Q: The starting design is an 84-residue minibinder against the RteC protein from Bacteroidales, or possibly one domain of it.

Target: MGMTEILSALMLLGGIIDNTGKNPTIIAFSEVFEQAFGFSFNGIYDRQSELFKRKSCNLTKTLDALKAVLIKEYKKRQAEALKNKDEKR

Starting binder: SAIVELARMLARAAAQAKDEDSQELLLIALKMLSGARKRRNVGSSEVREALREFGRRLAEASEGNPEIKAATERVLEEELSPSS

The predicted pose of the binder on its target:
């Protein structure tokens, strides 16, 4: 699963501030992530090491796929809304 | 709860997300958390409101990116609506 891609991208995005006004450590953030989604990284540092050893064309494979699915569905629904609007003319 | 804590952290990040790539990543995260709420049956009003606040801030930040804004608003309406 591409959870390590997503966690790593979010950490690098910046602006993640915990309840104390500080940036969380990757360990602390990963624990919140695991609890929120109900899984375990089984060693987040090892998972990140594996992630960054990928070839560059595969580095964001999961993120690219998730983005594509969301955009495809958005465009499908926009086309349906426009079609219905045109039919009412 | 962890979903509330994560949603609040991401809502703060969304308020500062000015570029399309940041907004796309945060939309993915919002959708994942909305799904996790449903799958884990942790649908307390606190959880729902935290996710709605995340979505509201992302929609505001994405005014310049209509595709992201519309997708965010759909999550708010279809998955996080108080009436559903």
């Amino acid at each position: 699963m591409g959870m390590t891609e997503i966690l790593s991208a979010l950490m690098l995005l910046g602006g993640i501030i915990d309840n104390t006004g500080k940036n969380p450590t990757i360990i602390a953030f990963s624990e919140v992530f695991e609890q929120a989604f109900g899984f375990s990284f089984n060693g987040i540092y090892d998972r990140q090491s594996e992630l960054f050893k990928r070839k560059s064309c595969n580095l964001t494979k999961t993120l690219d796929a998730l983005k594509a699915v969301l955009i495809k569905e958005y465009k499908k629904r926009q086309a349906e809304a426009l079609k219905n609007k045109d039919e009412k003319r | 709860s962890a979903i509330v804590e994560l949603a609040r952290m991401l809502a703060r990040a969304a308020a500062q997300a000015k570029d399309e790539d940041s907004q796309e990543l945060l939309l993915i995260a919002l959708k994942m958390l909305s799904g996790a709420r449903k799958r884990r049956n942790v649908g307390s009003s606190e959880v729902r409101e935290a996710l709605r606040e995340f979505g509201r801030r992302l929609a505001e930040a994405s005014e310049g990116n209509p595709e992201i804004k519309a997708a965010t608003e759909r999550v708010l309406e279809e998955e996080l609506s108080p009436s559903s």

How does it sit?

A: Binder helices 1 and 2 cover a hydrophobic patch that includes the target's Leu10, Phe29, Phe33 and Phe37. Helix 4 lies against target Tyr74 and Arg77. All structures and changes in binding here are computed predictions, not measurements.

Q: What happens with the binder mutations p.Ala11Gly and p.Arg40Lys?

A: Ala11 has no lasting target contact, while Arg40, in helix 2, hydrogen bonds to the backbone of target Gln35 and Ala36. The variant ranks about level with the start, which remains the running best. Lysine makes the same bonds, so one long, positive donor seems able to replace another.

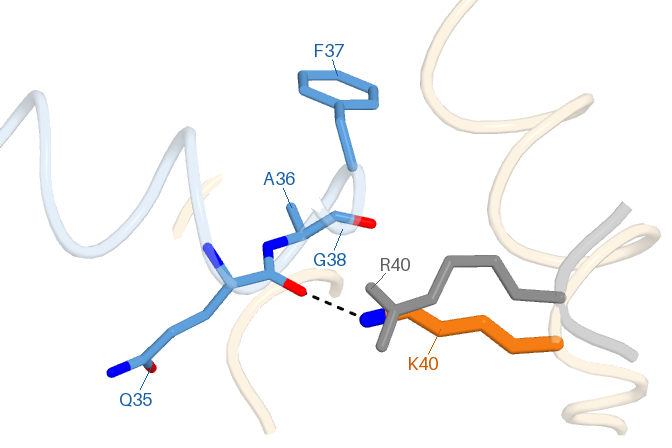
The p.Arg40Lys site by target Gln35 and Ala36, with the old side chain gray, the new one orange and target residues blue. Here and below, any dashes link polar atoms that lie close in one sampled model; the description keeps to bonds found in a majority of the models.

Q: What about p.Glu67Met and p.Ala71Leu, in helix 4?

A: Glu67 rests against target Tyr74, which Ala71 only grazes. This pair scores above the start and becomes the running best. Met67 meets target Ile71 and Tyr74, and Leu71 reaches target Leu70, Glu73 and Tyr74. The nonpolar side chains probably cover this largely hydrophobic helix face more fully, though their contributions are not separated.

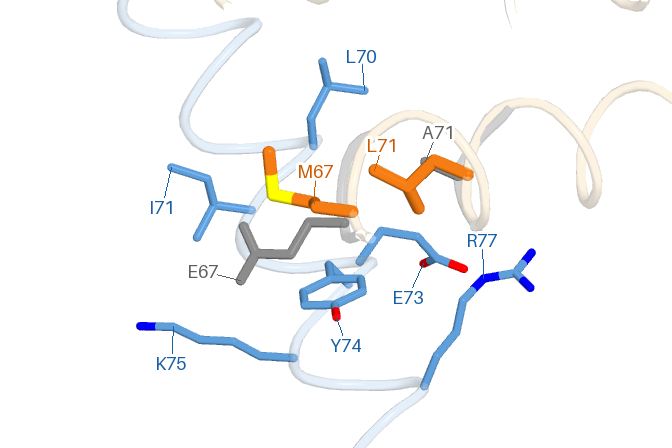
The p.Glu67Met and p.Ala71Leu sites by target Leu70, Ile71 and Tyr74.

Q: And p.Arg74Asp with p.Ser83His?

A: Arg74, in helix 4, sits against the similarly charged target Arg77; Ser83, in a loop, has no stable partner. The design ranks better, and both mutations carry forward. Asp74 forms a salt bridge with target Arg77, while His83 stays unengaged. Turning repulsion into attraction is the likely benefit, even with the target's negative Glu73 nearby.

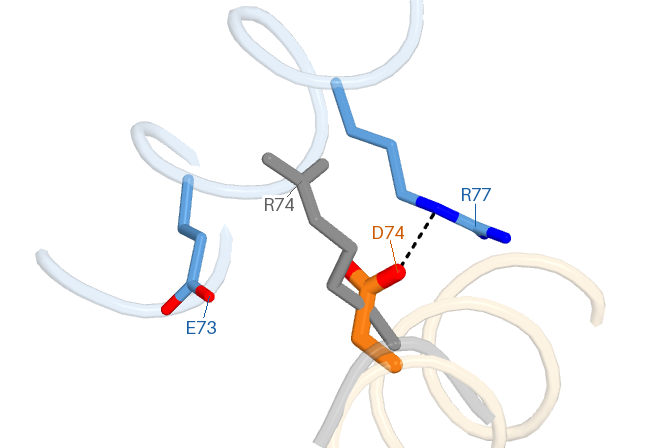
The p.Arg74Asp site with target Glu73 and Arg77.

Q: How do p.Glu24Ile and p.Ser45Pro fare?

A: Glu24, in helix 2, leans on target Lys67, and Ser45, in helix 3, is outside the interface. They score above the running best and are both kept. Ile24 still touches Lys67, perhaps suiting its hydrocarbon stem, and Pro45 gains no partner. The contacts do not clearly explain the improvement.

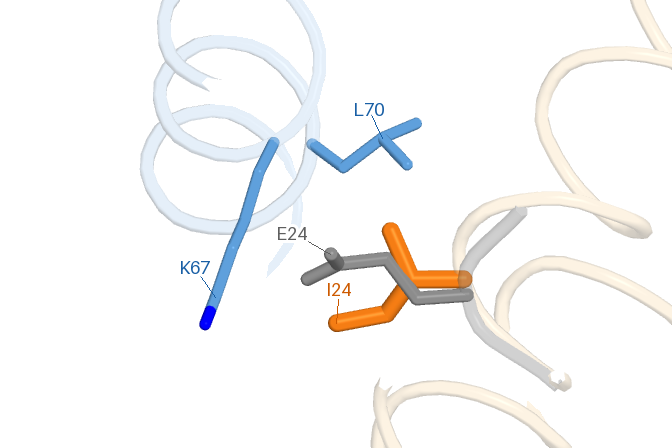
The p.Glu24Ile site with target Lys67 and Leu70.

Q: What comes of p.Glu5Phe and p.Leu6Phe, in helix 1?

A: Glu5 touches target Val32, and Leu6 nestles among target Phe29, Phe33 and Phe37. This round ranks worse and is dropped. Phe5 adds target Asp18 and Asn19, and Phe6 adds target Leu10 and Val32, but binder Met9 loses Val32. The rings may crowd the interface despite touching more of it.

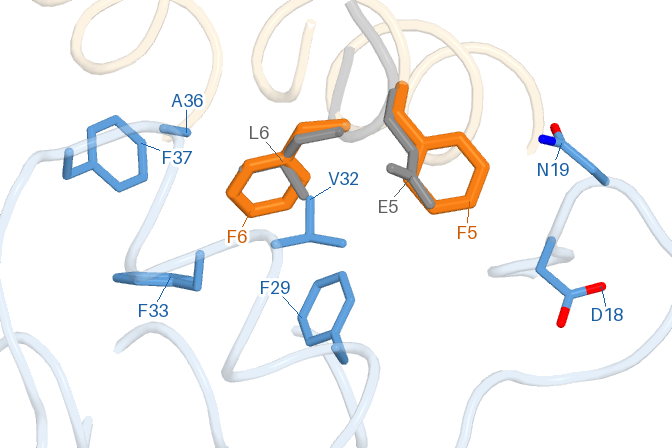
The p.Glu5Phe and p.Leu6Phe sites by target Asp18, Phe29, Val32 and Phe33.

Q: What about p.Arg12Phe with p.Met32Lys?

A: Arg12, in helix 1, bonds to the backbone of target Ile17 and Asp18. Met32, in helix 2, touches target Met3, Ile6 and Phe37. The ranking hardly moves, so neither is kept. Phe12 trades the hydrogen bonds for packing against Ile17. Lys32 retains methionine's partners, probably through its long, flexible stem.

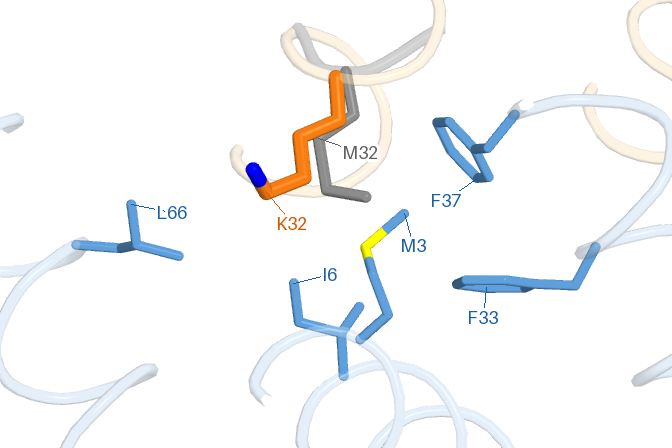
The p.Met32Lys site among target Met3, Ile6 and Phe37.

Q: And p.Met32Leu with p.Met67Glu?

A: Met32 spans target Met3, Ile6 and Phe37, while Met67 covers target Ile71 and Tyr74. The variant scores below the running best, so both methionines stay. Leu32 keeps only Phe37, and Glu67 only Tyr74. Lost hydrophobic contact at either site could be responsible.

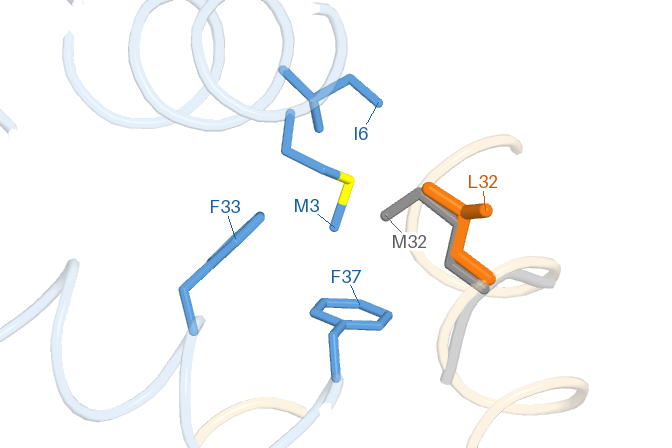
The p.Met32Leu site with target Met3, Ile6 and Phe37.

Q: How does the round with p.Leu6Val and p.Arg40Tyr go?

A: Leu6 sits in the target's phenylalanine cluster, and Arg40 bonds to the backbone of target Gln35. It is roughly a tie, and the running best stands. Val6 touches target Val32 instead of the cluster, while Tyr40 lies against target Phe37 and bonds to its backbone. Both may be tolerated, or a gain may offset a loss.

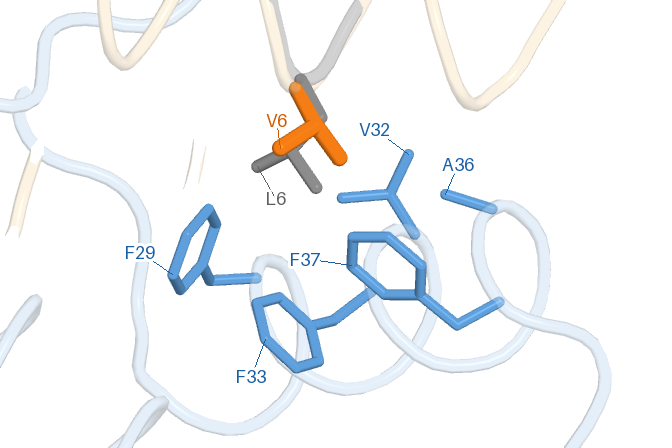
The p.Leu6Val site by target Phe29, Val32, Phe33 and Phe37.

Q: What do p.Leu10Met and p.Ser22Val do?

A: Binder Leu10, in helix 1, contacts target Ile16, and Ser22, in helix 2, brushes target Leu13. The pair ranks worse and is discarded. Met10 adds target Leu10 and Phe29, and Val22 settles against Leu13. Binder Met9 loses target Val32, but that also happens in the preceding tie, so the contacts leave this decline unexplained.

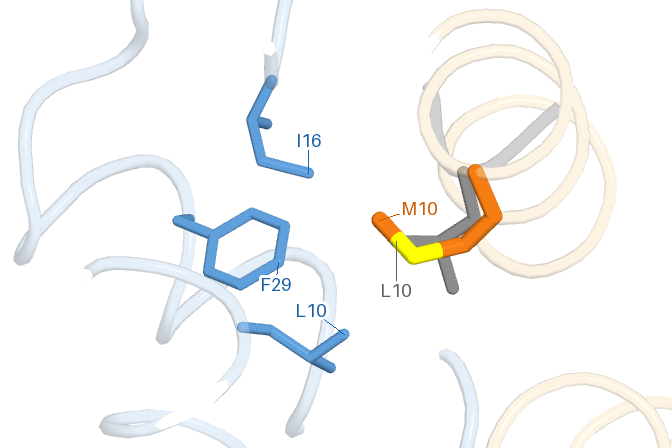
The p.Leu10Met site with target Leu10, Ile16 and Phe29.

Q: What about p.Ile24Val and p.Arg40Gln?

A: Ile24 rests on target Lys67, and Arg40 holds the backbone of target Gln35. The result scores about even with the running best and is not adopted. Val24 keeps Lys67, and Gln40 bonds to the backbone of target Ala36, so each seems to do a similar job to its predecessor.

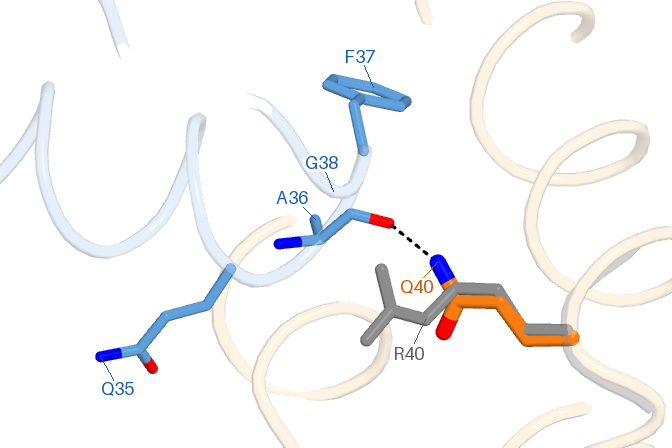
The p.Arg40Gln site by target Gln35 and Ala36.

Q: And p.Met9Tyr with p.Leu71Lys?

A: Met9, in helix 1, lies among target Ile16, Asp18, Phe29 and Val32; Leu71 covers target Leu70 and Tyr74. This design scores far below the running best and is dropped. Tyr9 gains target Ile17 and Pro24 but loses Val32. Lys71 gives up leucine's packing and brings positive charge near target Arg77. That looks costly, although the bulky tyrosine may share the blame.

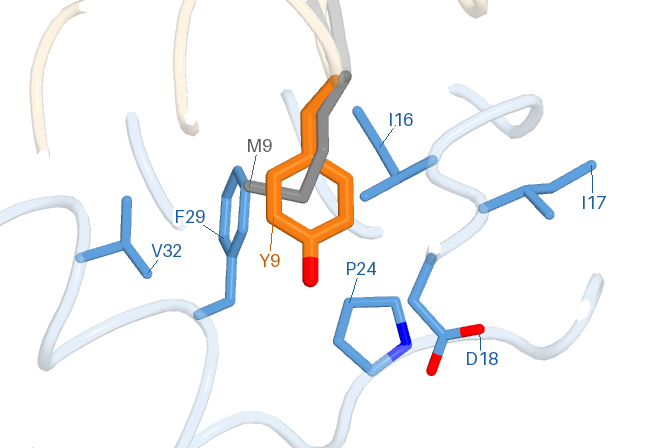
The p.Met9Tyr site among target Ile16, Ile17, Pro24 and Phe29.

Q: How do p.Ala13Gln and p.Leu33Val compare?

A: Ala13, in helix 1, touches target Gly15, and Leu33, in helix 2, meets target Phe37. The rank is essentially unchanged, and neither carries forward. Gln13 bonds to the backbone of target Leu10 and Gly14 and touches target Leu13 and Ile16, while Val33 retains Phe37. The new bonds may only repay the cost of taking a polar group out of water.

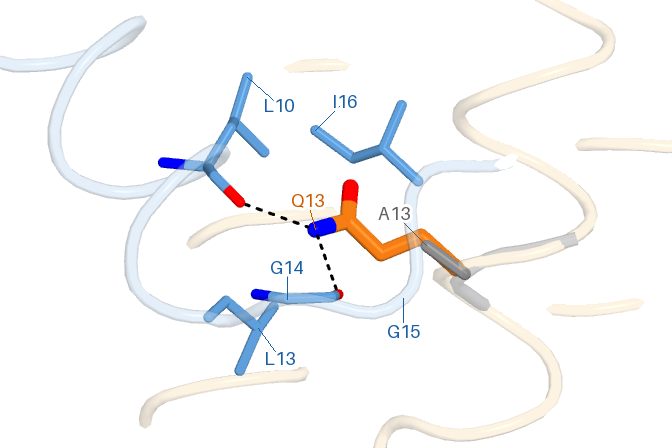
The p.Ala13Gln site by target Leu10, Leu13, Gly14 and Ile16.

Q: What happens with p.Leu33Tyr and p.Arg40Ser?

A: Leu33 lies against target Phe37, and Arg40 reaches the backbone of target Gln35. The variant ranks far worse and is set aside. Tyr33 only skims Phe37, Ser40 has no lasting contact, and several helix 1 contacts shift. A poorly fitting ring, a side chain too short to reach the backbone, or both could explain it.

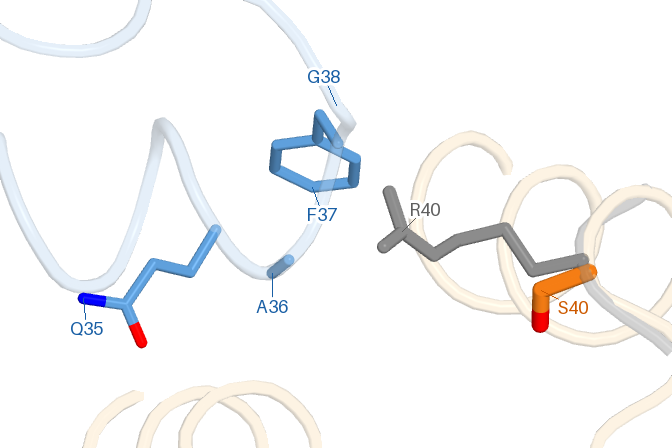
The p.Arg40Ser site with target Gln35, Ala36 and Phe37.

Q: What about p.Leu27Arg with p.Ala70Met?

A: Leu27, in helix 2, touches target Leu70, and Ala70, in helix 4, touches target Tyr74. They score on a par with the running best, which stays. Arg27 preserves its contact and Met70 extends to target Arg77, while binder Lys31 loses Leu70. These positions may have room for longer side chains without profiting from them.

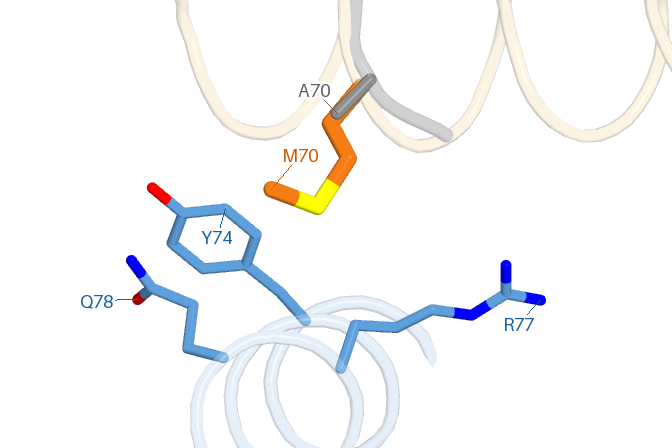
The p.Ala70Met site by target Tyr74 and Arg77.

Q: And p.Glu5Ala with p.Leu33Phe?

A: Glu5 rests on target Val32, and Leu33 on target Phe37. The pair scores far below the running best and is rejected. Ala5 loses its contact, while binder Phe33 still meets Phe37. As with tyrosine there, binder Ala2 shifts from target Ala36 to Val32, suggesting that a ring at 33 displaces helix 1. Neither aromatic mutation appears alone, however.

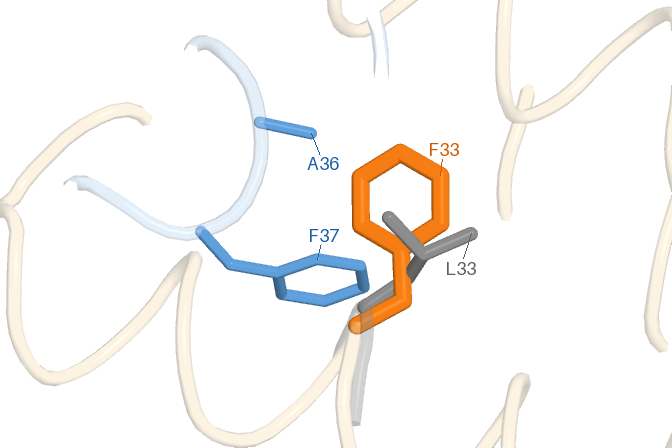
The p.Leu33Phe site with target Ala36 and Phe37.

Q: What comes of p.Ala29Leu and p.Met32Gln, in helix 2?

A: Ala29 just grazes target Leu10, and Met32 reaches target Met3, Ile6 and Phe37. The round ranks worse, leaving the running best in place. Leu29 contacts target Ile6, Leu10, Phe33 and Phe37, but Gln32 keeps only Phe37, and binder Leu25 and Leu26 lose target Leu13. Added bulk may nudge the helix, and an amide probably suits this nonpolar patch poorly.

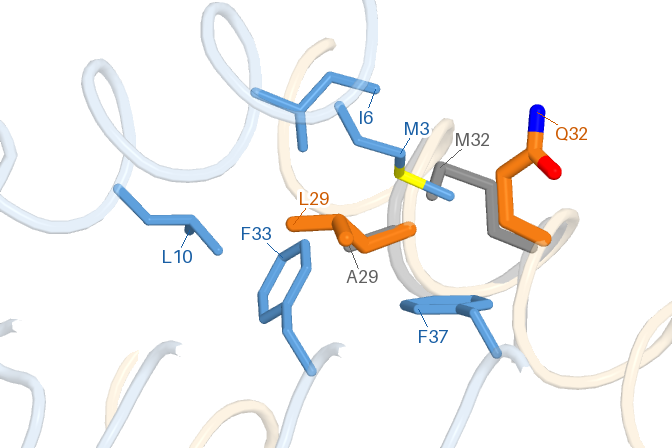
The p.Ala29Leu and p.Met32Gln sites among target Met3, Ile6, Leu10 and Phe37.

Q: Which design is best overall?

A: The one carrying p.Glu24Ile, p.Ser45Pro, p.Glu67Met, p.Ala71Leu, p.Arg74Asp and p.Ser83His. It ranks far better than the start, and its interface is predicted with confidence.

Final binder: SAIVELARMLARAAAQAKDEDSQILLLIALKMLSGARKRRNVGSPEVREALREFGRRLAEASEGNPMIKALTEDVLEEELSPHS

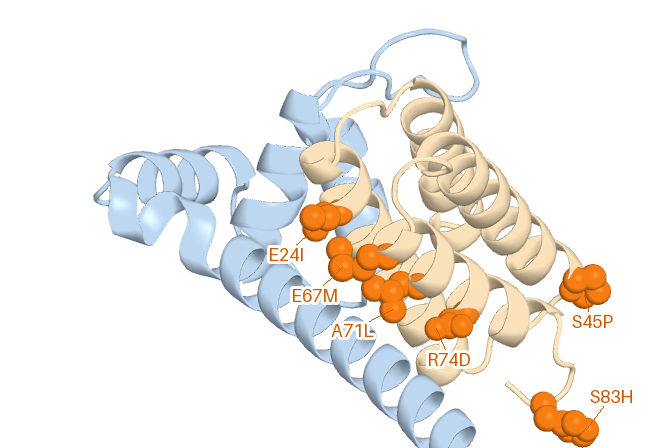
The final complex, with the target pale blue, the binder pale orange and side chains that differ from the start as orange spheres.

Q: So what does this target want from a binder?

A: The predictions favor nonaromatic, hydrophobic side chains over its nonpolar patch, supplied by binder Leu6, Met9, Leu10, Leu25, Met32 and Leu33. Position 32 appears to need a long chain reaching target Met3 and Ile6, and position 40 accepts various donors that reach the target backbone. Isoleucine or valine suits position 24. On helix 4, the predictions favor Met67 and Leu71 around target Tyr74, and an acidic residue at binder position 74 facing target Arg77.

They argue against positive charge at binder positions 71 and 74, rings at 33, and extra bulk in the already packed center. Because the mutations come in pairs, each preference remains an inference.